# Side-chain requirements of a minibinder against LolB

The target is the outer-membrane lipoprotein LolB from Comamonadaceae.

Target sequence: MTLQVLRRWSLCAWLVLLTACATPQPQVSTPGADWSGRLAIQVLKEPPESLSAGFELQGSAQSGQMVLLSPIGTTLARLQWRPEFARLEQGGQQIDSTSLQHLAKGLTGTELPITAMFEWMAGRPADAVGWQVDLSQHAQGRITAERRLPAPATVLRIALDR

Starting binder sequence: MNASAEELDRYVEEFFREAVRAPSQEEAERRFYEELGEVKRALSSADRARAFRRALARLRRLMEERGATLKGRYLYLAFSAELEEEEQQ

This is the structural model for those sequences.
């Protein structure tokens, strides 16, 4: 089933979505599973540190991939996960772990709440231990989240392409 | 080792040190990609692959010895990605 078919059936699209939730026709993933944009991480230590990069996020909280991109589109790093397995590829090295959060810390300097980020990018609240999210600008494609404890505090800002 | 390979190795190390001191990540990025373009035009593919491999190893050691800011870590990843592309040609 294509996106063009969904657009042509505006009235029936509502009914199809209801049946898709109730039927075993798993031919599409949700649109919220393919996100891109820029992210910025600011660690409020002395002196303060920050990082900004393009990103692509695919899949779901249980199984997915995040890619960090240079300004010219070169893949800087790739983080993949599935139940009880995660892999970080960066700098010609590959690191495997059972802890997605550990690998995310190695990549970005902080334990990013990647699983909650899928909900936040879709505009939905989700709990992430220690994080407070601000979705008030989500309609403009902006998400801000902060983790104040443990010190140092960390701010995550996301600017979505779509 | 030829002079081009050693020249690139020194350049990458010096550029990394400069990037740590740059006023912003955006400025460091602009300088890096401009200079990388010059190096790619100046060296053959075989010379680039050999020189890049040496430079990456030296940069990795420097980062391990000094530690890295997030900006420094980002630039290391950018250098690594470009060097890996050259090695896979």
């Amino acid at each position: 089933m294509t996106l063009q078919v969904l657009r042509r059936w505006s009235l029936c699209a509502w009914l199809v979505l209801l049946t898709a939730c109730a039927t075993p026709q798993p031919q599409v993933s949700t649109p919220g599973a393919d996100w891109s944009g820029r992210l910025a991480i600011q660690v409020l230590k002395e002196p303060p540190e920050s990082l900004s990069a393009g990103f692509e996020l695919q899949g779901s909280a249980q199984s997915g991939q995040m890619v960090l991109l240079s300004p010219i589109g070169t893949t800087l790093a790739r983080l993949q996960w599935r139940p009880e397995f995660a892999r970080l590829e960066q700098g010609g090295q590959q690191i495997d772990s059972t802890s997605l959060q550990h690998l995310a810390k190695g990549l970005t300097g902080t334990e990013l709440p990647i699983t909650a980020m899928f909900e936040w990018m879709a505009g939905r609240p989700a709990d992430a231990v220690g994080w407070q999210v601000d979705l008030s600008q989500h309609a403009q494609g902006r998400i801000t989240a902060e983790r104040r404890l443990p010190a140092p505090a960390t701010v995550l800002r996301i600017a979505l392409d779509r | 080792m030829n002079a081009s390979a050693e020249e690139l190795d020194r350049y990458v190390e010096e550029f990394f040190r400069e990037a740590v001191r740059a006023p912003s990540q955006e400025e460091a990025e602009r300088r890096f990609y401009e200079e990388l373009g010059e190096v790619k035009r100046a060296l053959s593919s075989a010379d680039r692959a050999r020189a890049f491999r040496r430079a990456l190893a030296r940069l990795r050691r420097l980062m391990e010895e000094r530690g890295a800011t997030l900006k420094g870590r980002y630039l290391y990843l950018a250098f690594s990605a470009e060097l890996e592309e050259e090695e896979q040609q």

All structures and effects on binding are a computational model's presumably reasonable estimates, and none has been measured.

## 1. Y33R and A78G

Incorporating Y33R and A78G is predicted to reduce affinity, so the starting binder remains the reference, the best design so far. Its Y33, on helix 2, rests against target I72, while A78, on helix 4, grazes target L76. The mutant cannot be placed reliably. Arginine may suit the nonpolar isoleucine poorly, and glycine may loosen the helix.

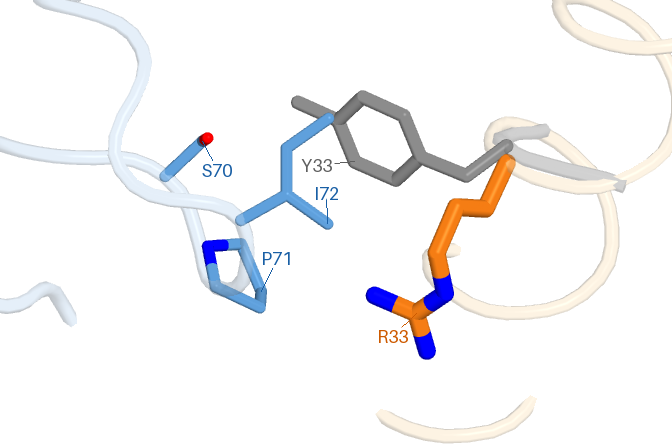
Y33R, overlaid on the reference pose near target S70, P71 and I72, with the old side chain gray, the new one orange and target residues blue. Only one of the repeated predictions is pictured each time, with dashes for its possible hydrogen bonds; the text counts only contacts that most of the models share.

## 2. E29I

Were the binder to take on E29I, the expected result would be a loss of binding. In the reference, E29 of helix 2 lies against target P71. The mutant's pose is uncertain, but a branched, nonpolar residue seems a poor substitute for flexible, charged glutamate here.

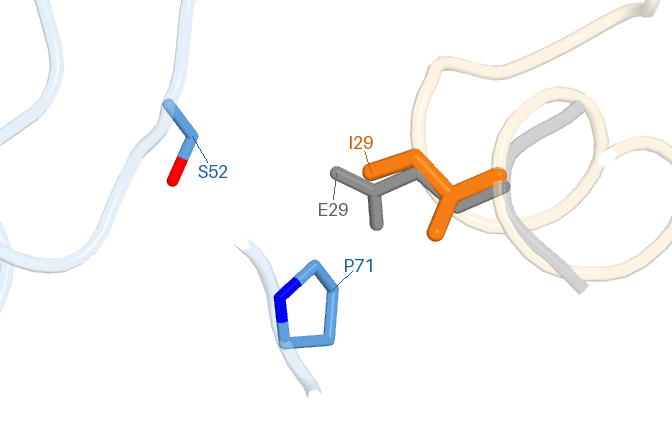
E29I, overlaid on the reference pose beside target S52 and P71.

## 3. E29R, L70V and E82R

Our model suggests that combining E29R, L70V and E82R hinders recognition of the target. Before the swaps, binder E29 meets target P71, L70 on helix 4 lies along target strand residues E49, S50 and L51, and E82 skims target I72 and T74. No dependable pose emerges. Valine may be too short to cover the strand, although either charge reversal could also contribute.

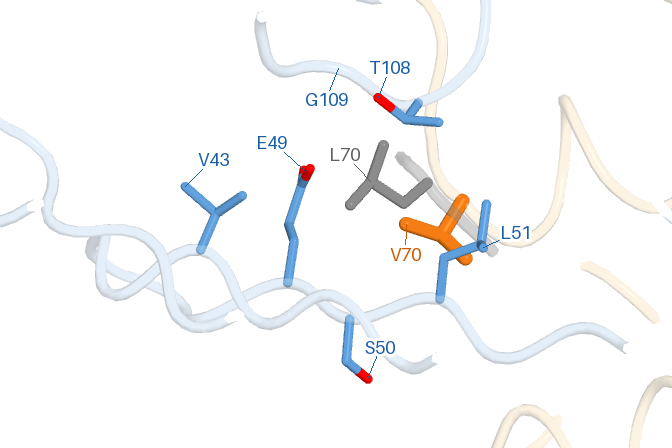
L70V, overlaid on the reference pose near target E49, S50 and L51.

## 4. G37P

The G37P mutant, set against the reference, is predicted to be a far stronger binder and becomes the new reference. Neither residue at this helix 2 position touches the target steadily, and binder Q25 loses its packing against target S52, so the contacts do not explain the gain. Proline restricts the backbone and might favorably reshape the helix.

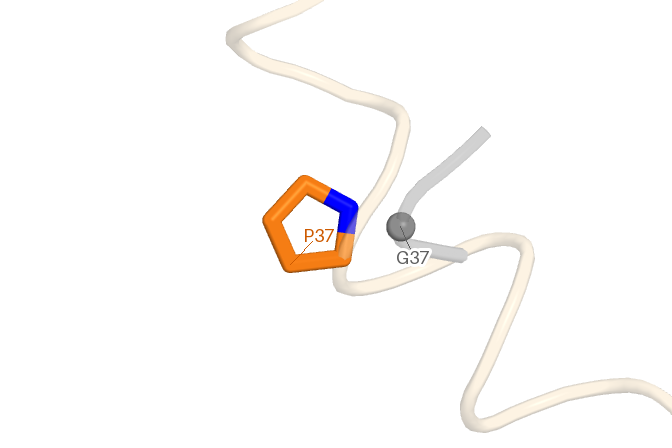
G37P, with no target residue close enough to be drawn.

## 5. R60Y and K71Q

Incorporating R60Y and K71Q is expected to lower affinity. On binder helix 3, tyrosine gives up the faint contact of R60 with target Q93. On helix 4, glutamine brushes target S50 much as K71 does. These marginal contacts leave the loss unexplained.

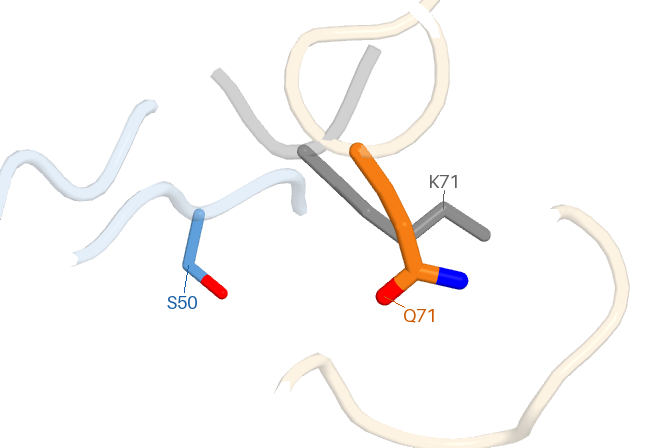
K71Q beside target S50, with the reference overlaid on the mutant's pose.

## 6. L70M, K71I and R73N

Were the binder to adopt L70M, K71I and R73N, the predicted result would be a large loss of binding. In the reference, L70 covers target E49 to L51 and makes a backbone hydrogen bond to E49, K71 scarcely reaches target S50, and R73 hydrogen-bonds to the backbone of target G106. The mutant has no reliable placement. Asparagine is plausibly too short to replace arginine, but its effect is not isolated.

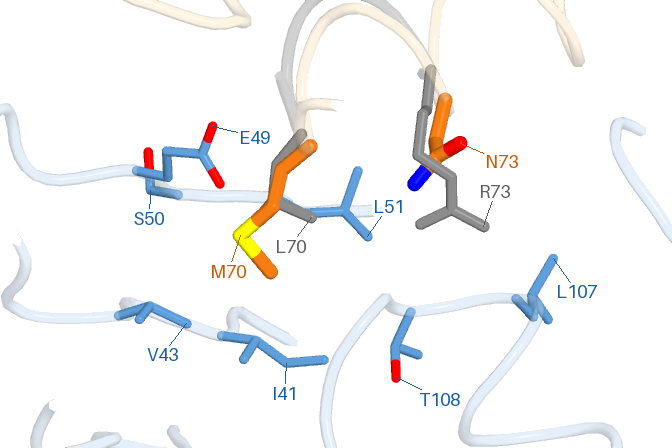
L70M and R73N among target residues including E49, S50, L51 and L107.

## 7. L70Q and L77S

Our model suggests that L70Q with L77S impairs recognition. Binder Q70 retains the strand contacts and adds a hydrogen bond to the backbone of target T108. Where L77 leans on target Q90, serine hydrogen-bonds to it and touches target L76. The pose shifts, creating further contacts elsewhere. The new polar bonds may not repay the loss of two hydrophobic leucines.

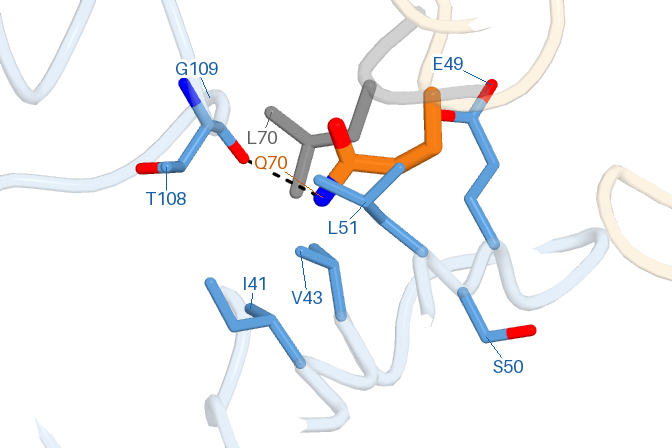
L70Q near target E49, S50, L51 and T108, with the reference overlaid on the mutant's pose.

## 8. Y11F and L62R

The mutant carrying Y11F and L62R is computed to bind more weakly than the reference. These positions, on binder helices 1 and 3, have no persistent target contact before or after, yet the pose moves. An indirect effect through the binder's own fold is possible.

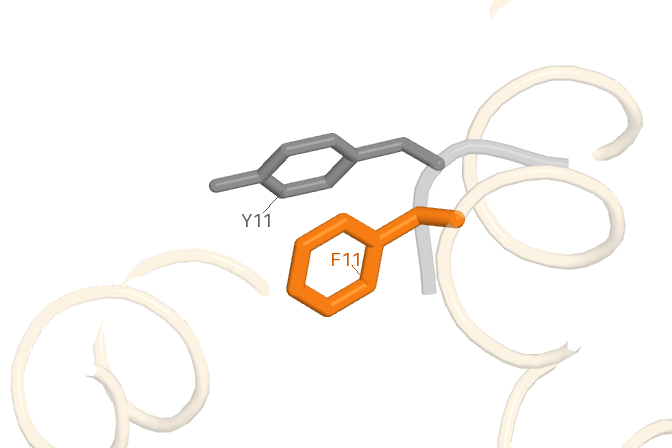
Y11F, with the reference overlaid on the mutant's pose and no target residue near enough to draw.

## 9. L70M, S80R and A81M

Incorporating L70M, S80R and A81M is predicted to reduce affinity sharply. All three helix 4 positions nevertheless gain contacts. M70 keeps its strand contacts and reaches target I41 and V43, R80 adds a hydrogen bond to the backbone of target G91, which serine only rests against, and M81 presses on target L76, which alanine merely grazes. The contacts do not account for the loss, though ordering three long, flexible side chains may be costly.

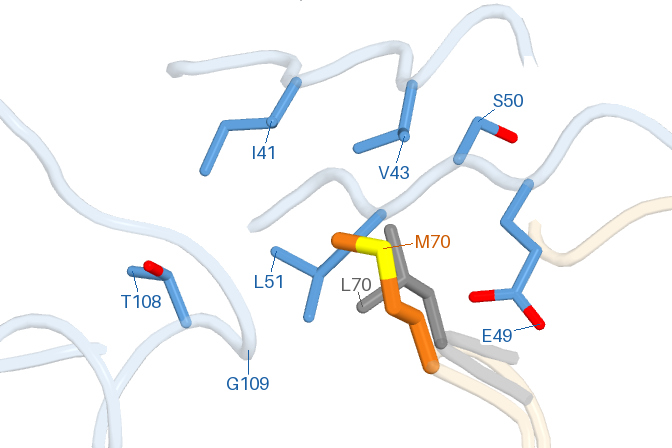
L70M near target I41, V43, E49, S50 and L51.

## 10. L70A, R73H and L77I

Were the binder to take on L70A, R73H and L77I, a large loss of binding would be expected. With no trustworthy pose, the cause is conjectural. Alanine offers less surface to target E49 to L51, histidine may fall short of the target G106 backbone, and isoleucine presents a different shape to target Q90.

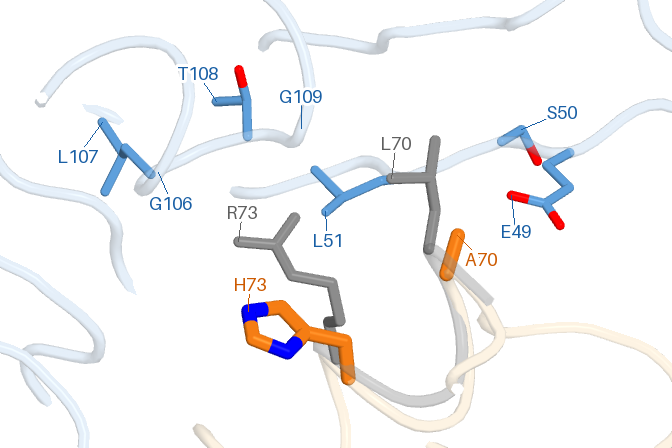
L70A and R73H, overlaid on the reference pose near target E49 to L51 and G106 to G109.

## 11. A5D, E85R and E86D

Our model suggests that A5D, E85R and E86D together enhance recognition, and all three enter the reference. On binder helix 4, E85 hardly reaches target loop residue T74, whereas arginine lies against it and forms a hydrogen bond. Binder Q25 also gains contact with target L51. Positions 5 and 86 make no steady target contact in either form, so arginine's longer reach is a plausible, though unproven, explanation.

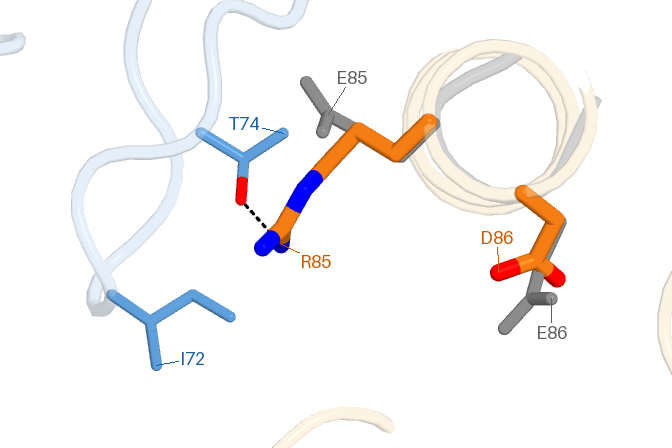
E85R and E86D near target I72 and T74, with the reference overlaid on the mutant's pose.

## 12. Y76E and E84N

The mutant with Y76E and E84N, set against the reference, is a stronger binder in the model, and both swaps are carried forward. Binder position 76, on helix 4, has no lasting target contact with either residue. Position 84 trades a hydrogen bond to the backbone of target G92 for packing against G91. A shorter, neutral amide may suit this glycine loop, but neither swap is tested alone.

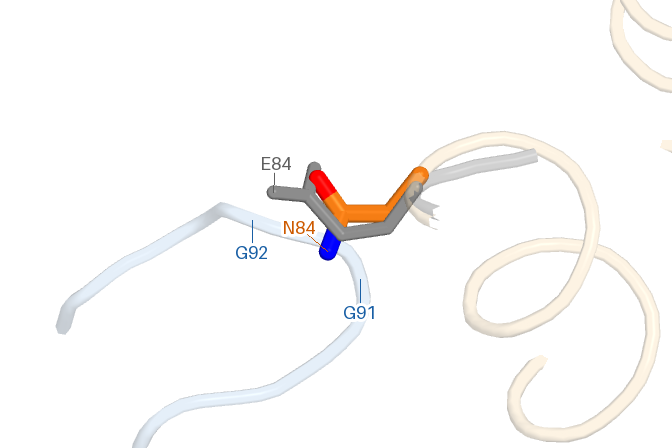
E84N beside target G91 and G92.

## 13. E26N and A81L

Incorporating E26N and A81L is expected to weaken affinity greatly. In the reference, E26 of helix 2 hydrogen-bonds to target S52, and A81 sits against target L76. The mutant's placement is unresolved. Asparagine may lose the bond, and leucine may crowd a space that fits alanine, which would agree with the loss in the mutant containing A81M.

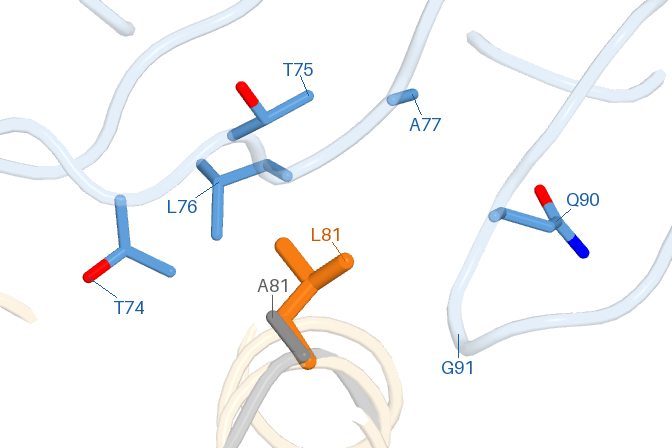
A81L, overlaid on the reference pose near target T74 to A77, Q90 and G91.

## 14. Y74Q

Were the binder to acquire Y74Q, the computed result would be a severe loss of binding. Y74 of helix 4 lies against target L76, and the model finds no convincing pose without it. This single swap suggests that the target's leucine needs a broad, largely nonpolar partner, which glutamine cannot provide.

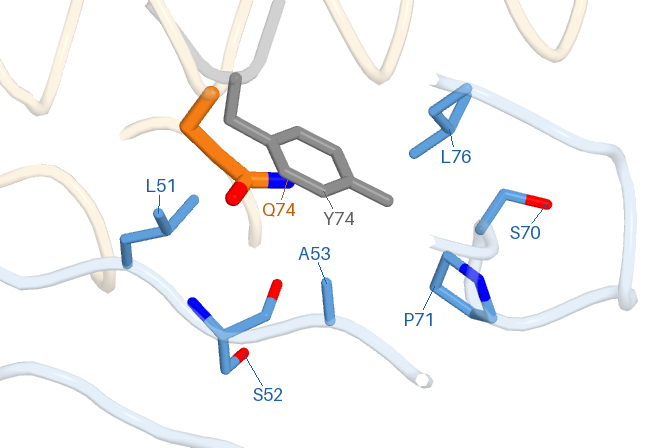
Y74Q near target L51, P71 and L76.

## 15. R73S

Our model suggests that R73S strongly hinders recognition. In the current reference, R73 hydrogen-bonds to target Q90 and to the backbone of target G106 and L107. Serine holds no steady contact, and new packing of binder Y74 against target L51 does not compensate. Arginine's length and multiple hydrogen-bond donors appear to matter, consistent with the mutants containing R73N and R73H.

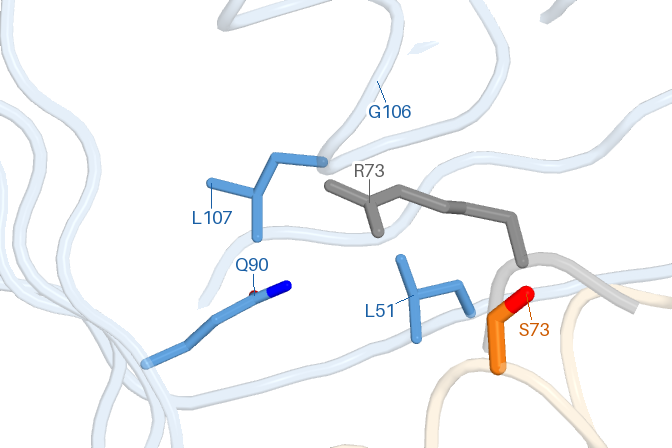
R73S near target L51, Q90, G106 and L107.

## 16. K71H, Y74L and A81M

The mutant combining K71H, Y74L and A81M is predicted to bind far more weakly than the reference. Binder K71 only brushes target S50, but Y74 and A81 both bear on target L76. Removing the ring while enlarging the alanine may spoil that shared fit, although the mutant's pose is too uncertain to tell.

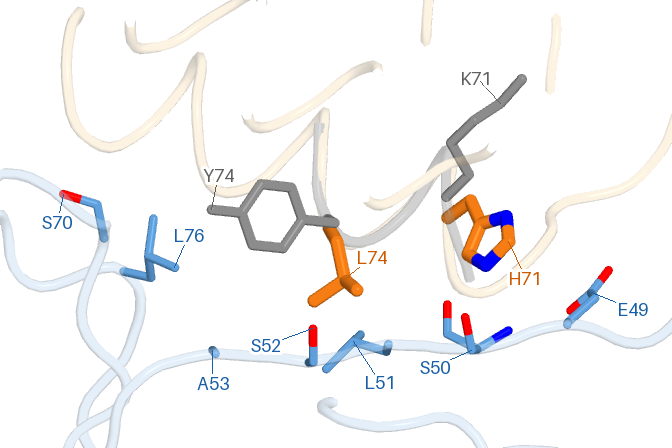
Y74L and K71H, overlaid on the reference pose near target E49 to A53, S70 and L76.

## The resulting design and what LolB favors

The best design is mutant 12, which carries A5D, G37P, Y76E, E84N, E85R and E86D. It has a confidently modelled interface and is predicted to bind far better than the starting binder.

Final sequence: MNASDEELDRYVEEFFREAVRAPSQEEAERRFYEELPEVKRALSSADRARAFRRALARLRRLMEERGATLKGRYLELAFSAELNRDEQQ

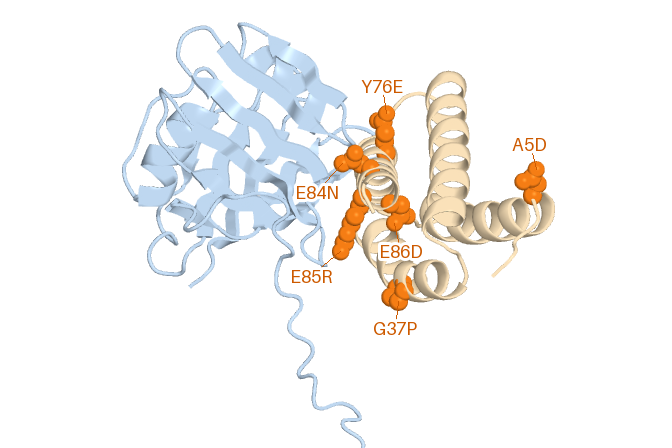
The final complex, with the target pale blue, the binder pale orange and side chains that differ from the start as orange spheres.

The predictions favor an interface built on binder helices 2 and 4. On helix 4, single swaps support a long hydrogen-bond donor, R73, for target Q90, G106 and L107, and an aromatic residue, Y74, against target L76. Combined swaps point more tentatively to leucine at 70 along target E49 to L51, leucine at 77 against target L76, Q90 and L107, and a small alanine at 81. Binder N84 and R85 supply polar side chains for the target loops at G91 and T74.

On helix 2, the favored design keeps polar Q25 and E26 hydrogen-bonded to target S52, acidic E29 in a salt bridge with target R38, and aromatic Y33 over target S70 to I72. Proline at binder position 37 brings a large predicted gain without steady target contact.

The predictions argue against shortening binder R73, removing the ring of Y74 or replacing the acid at 29, and less directly against altering L70 or enlarging A81. They also discourage adding contacts for their own sake, since mutants that touch more of LolB can still be predicted to bind it less well.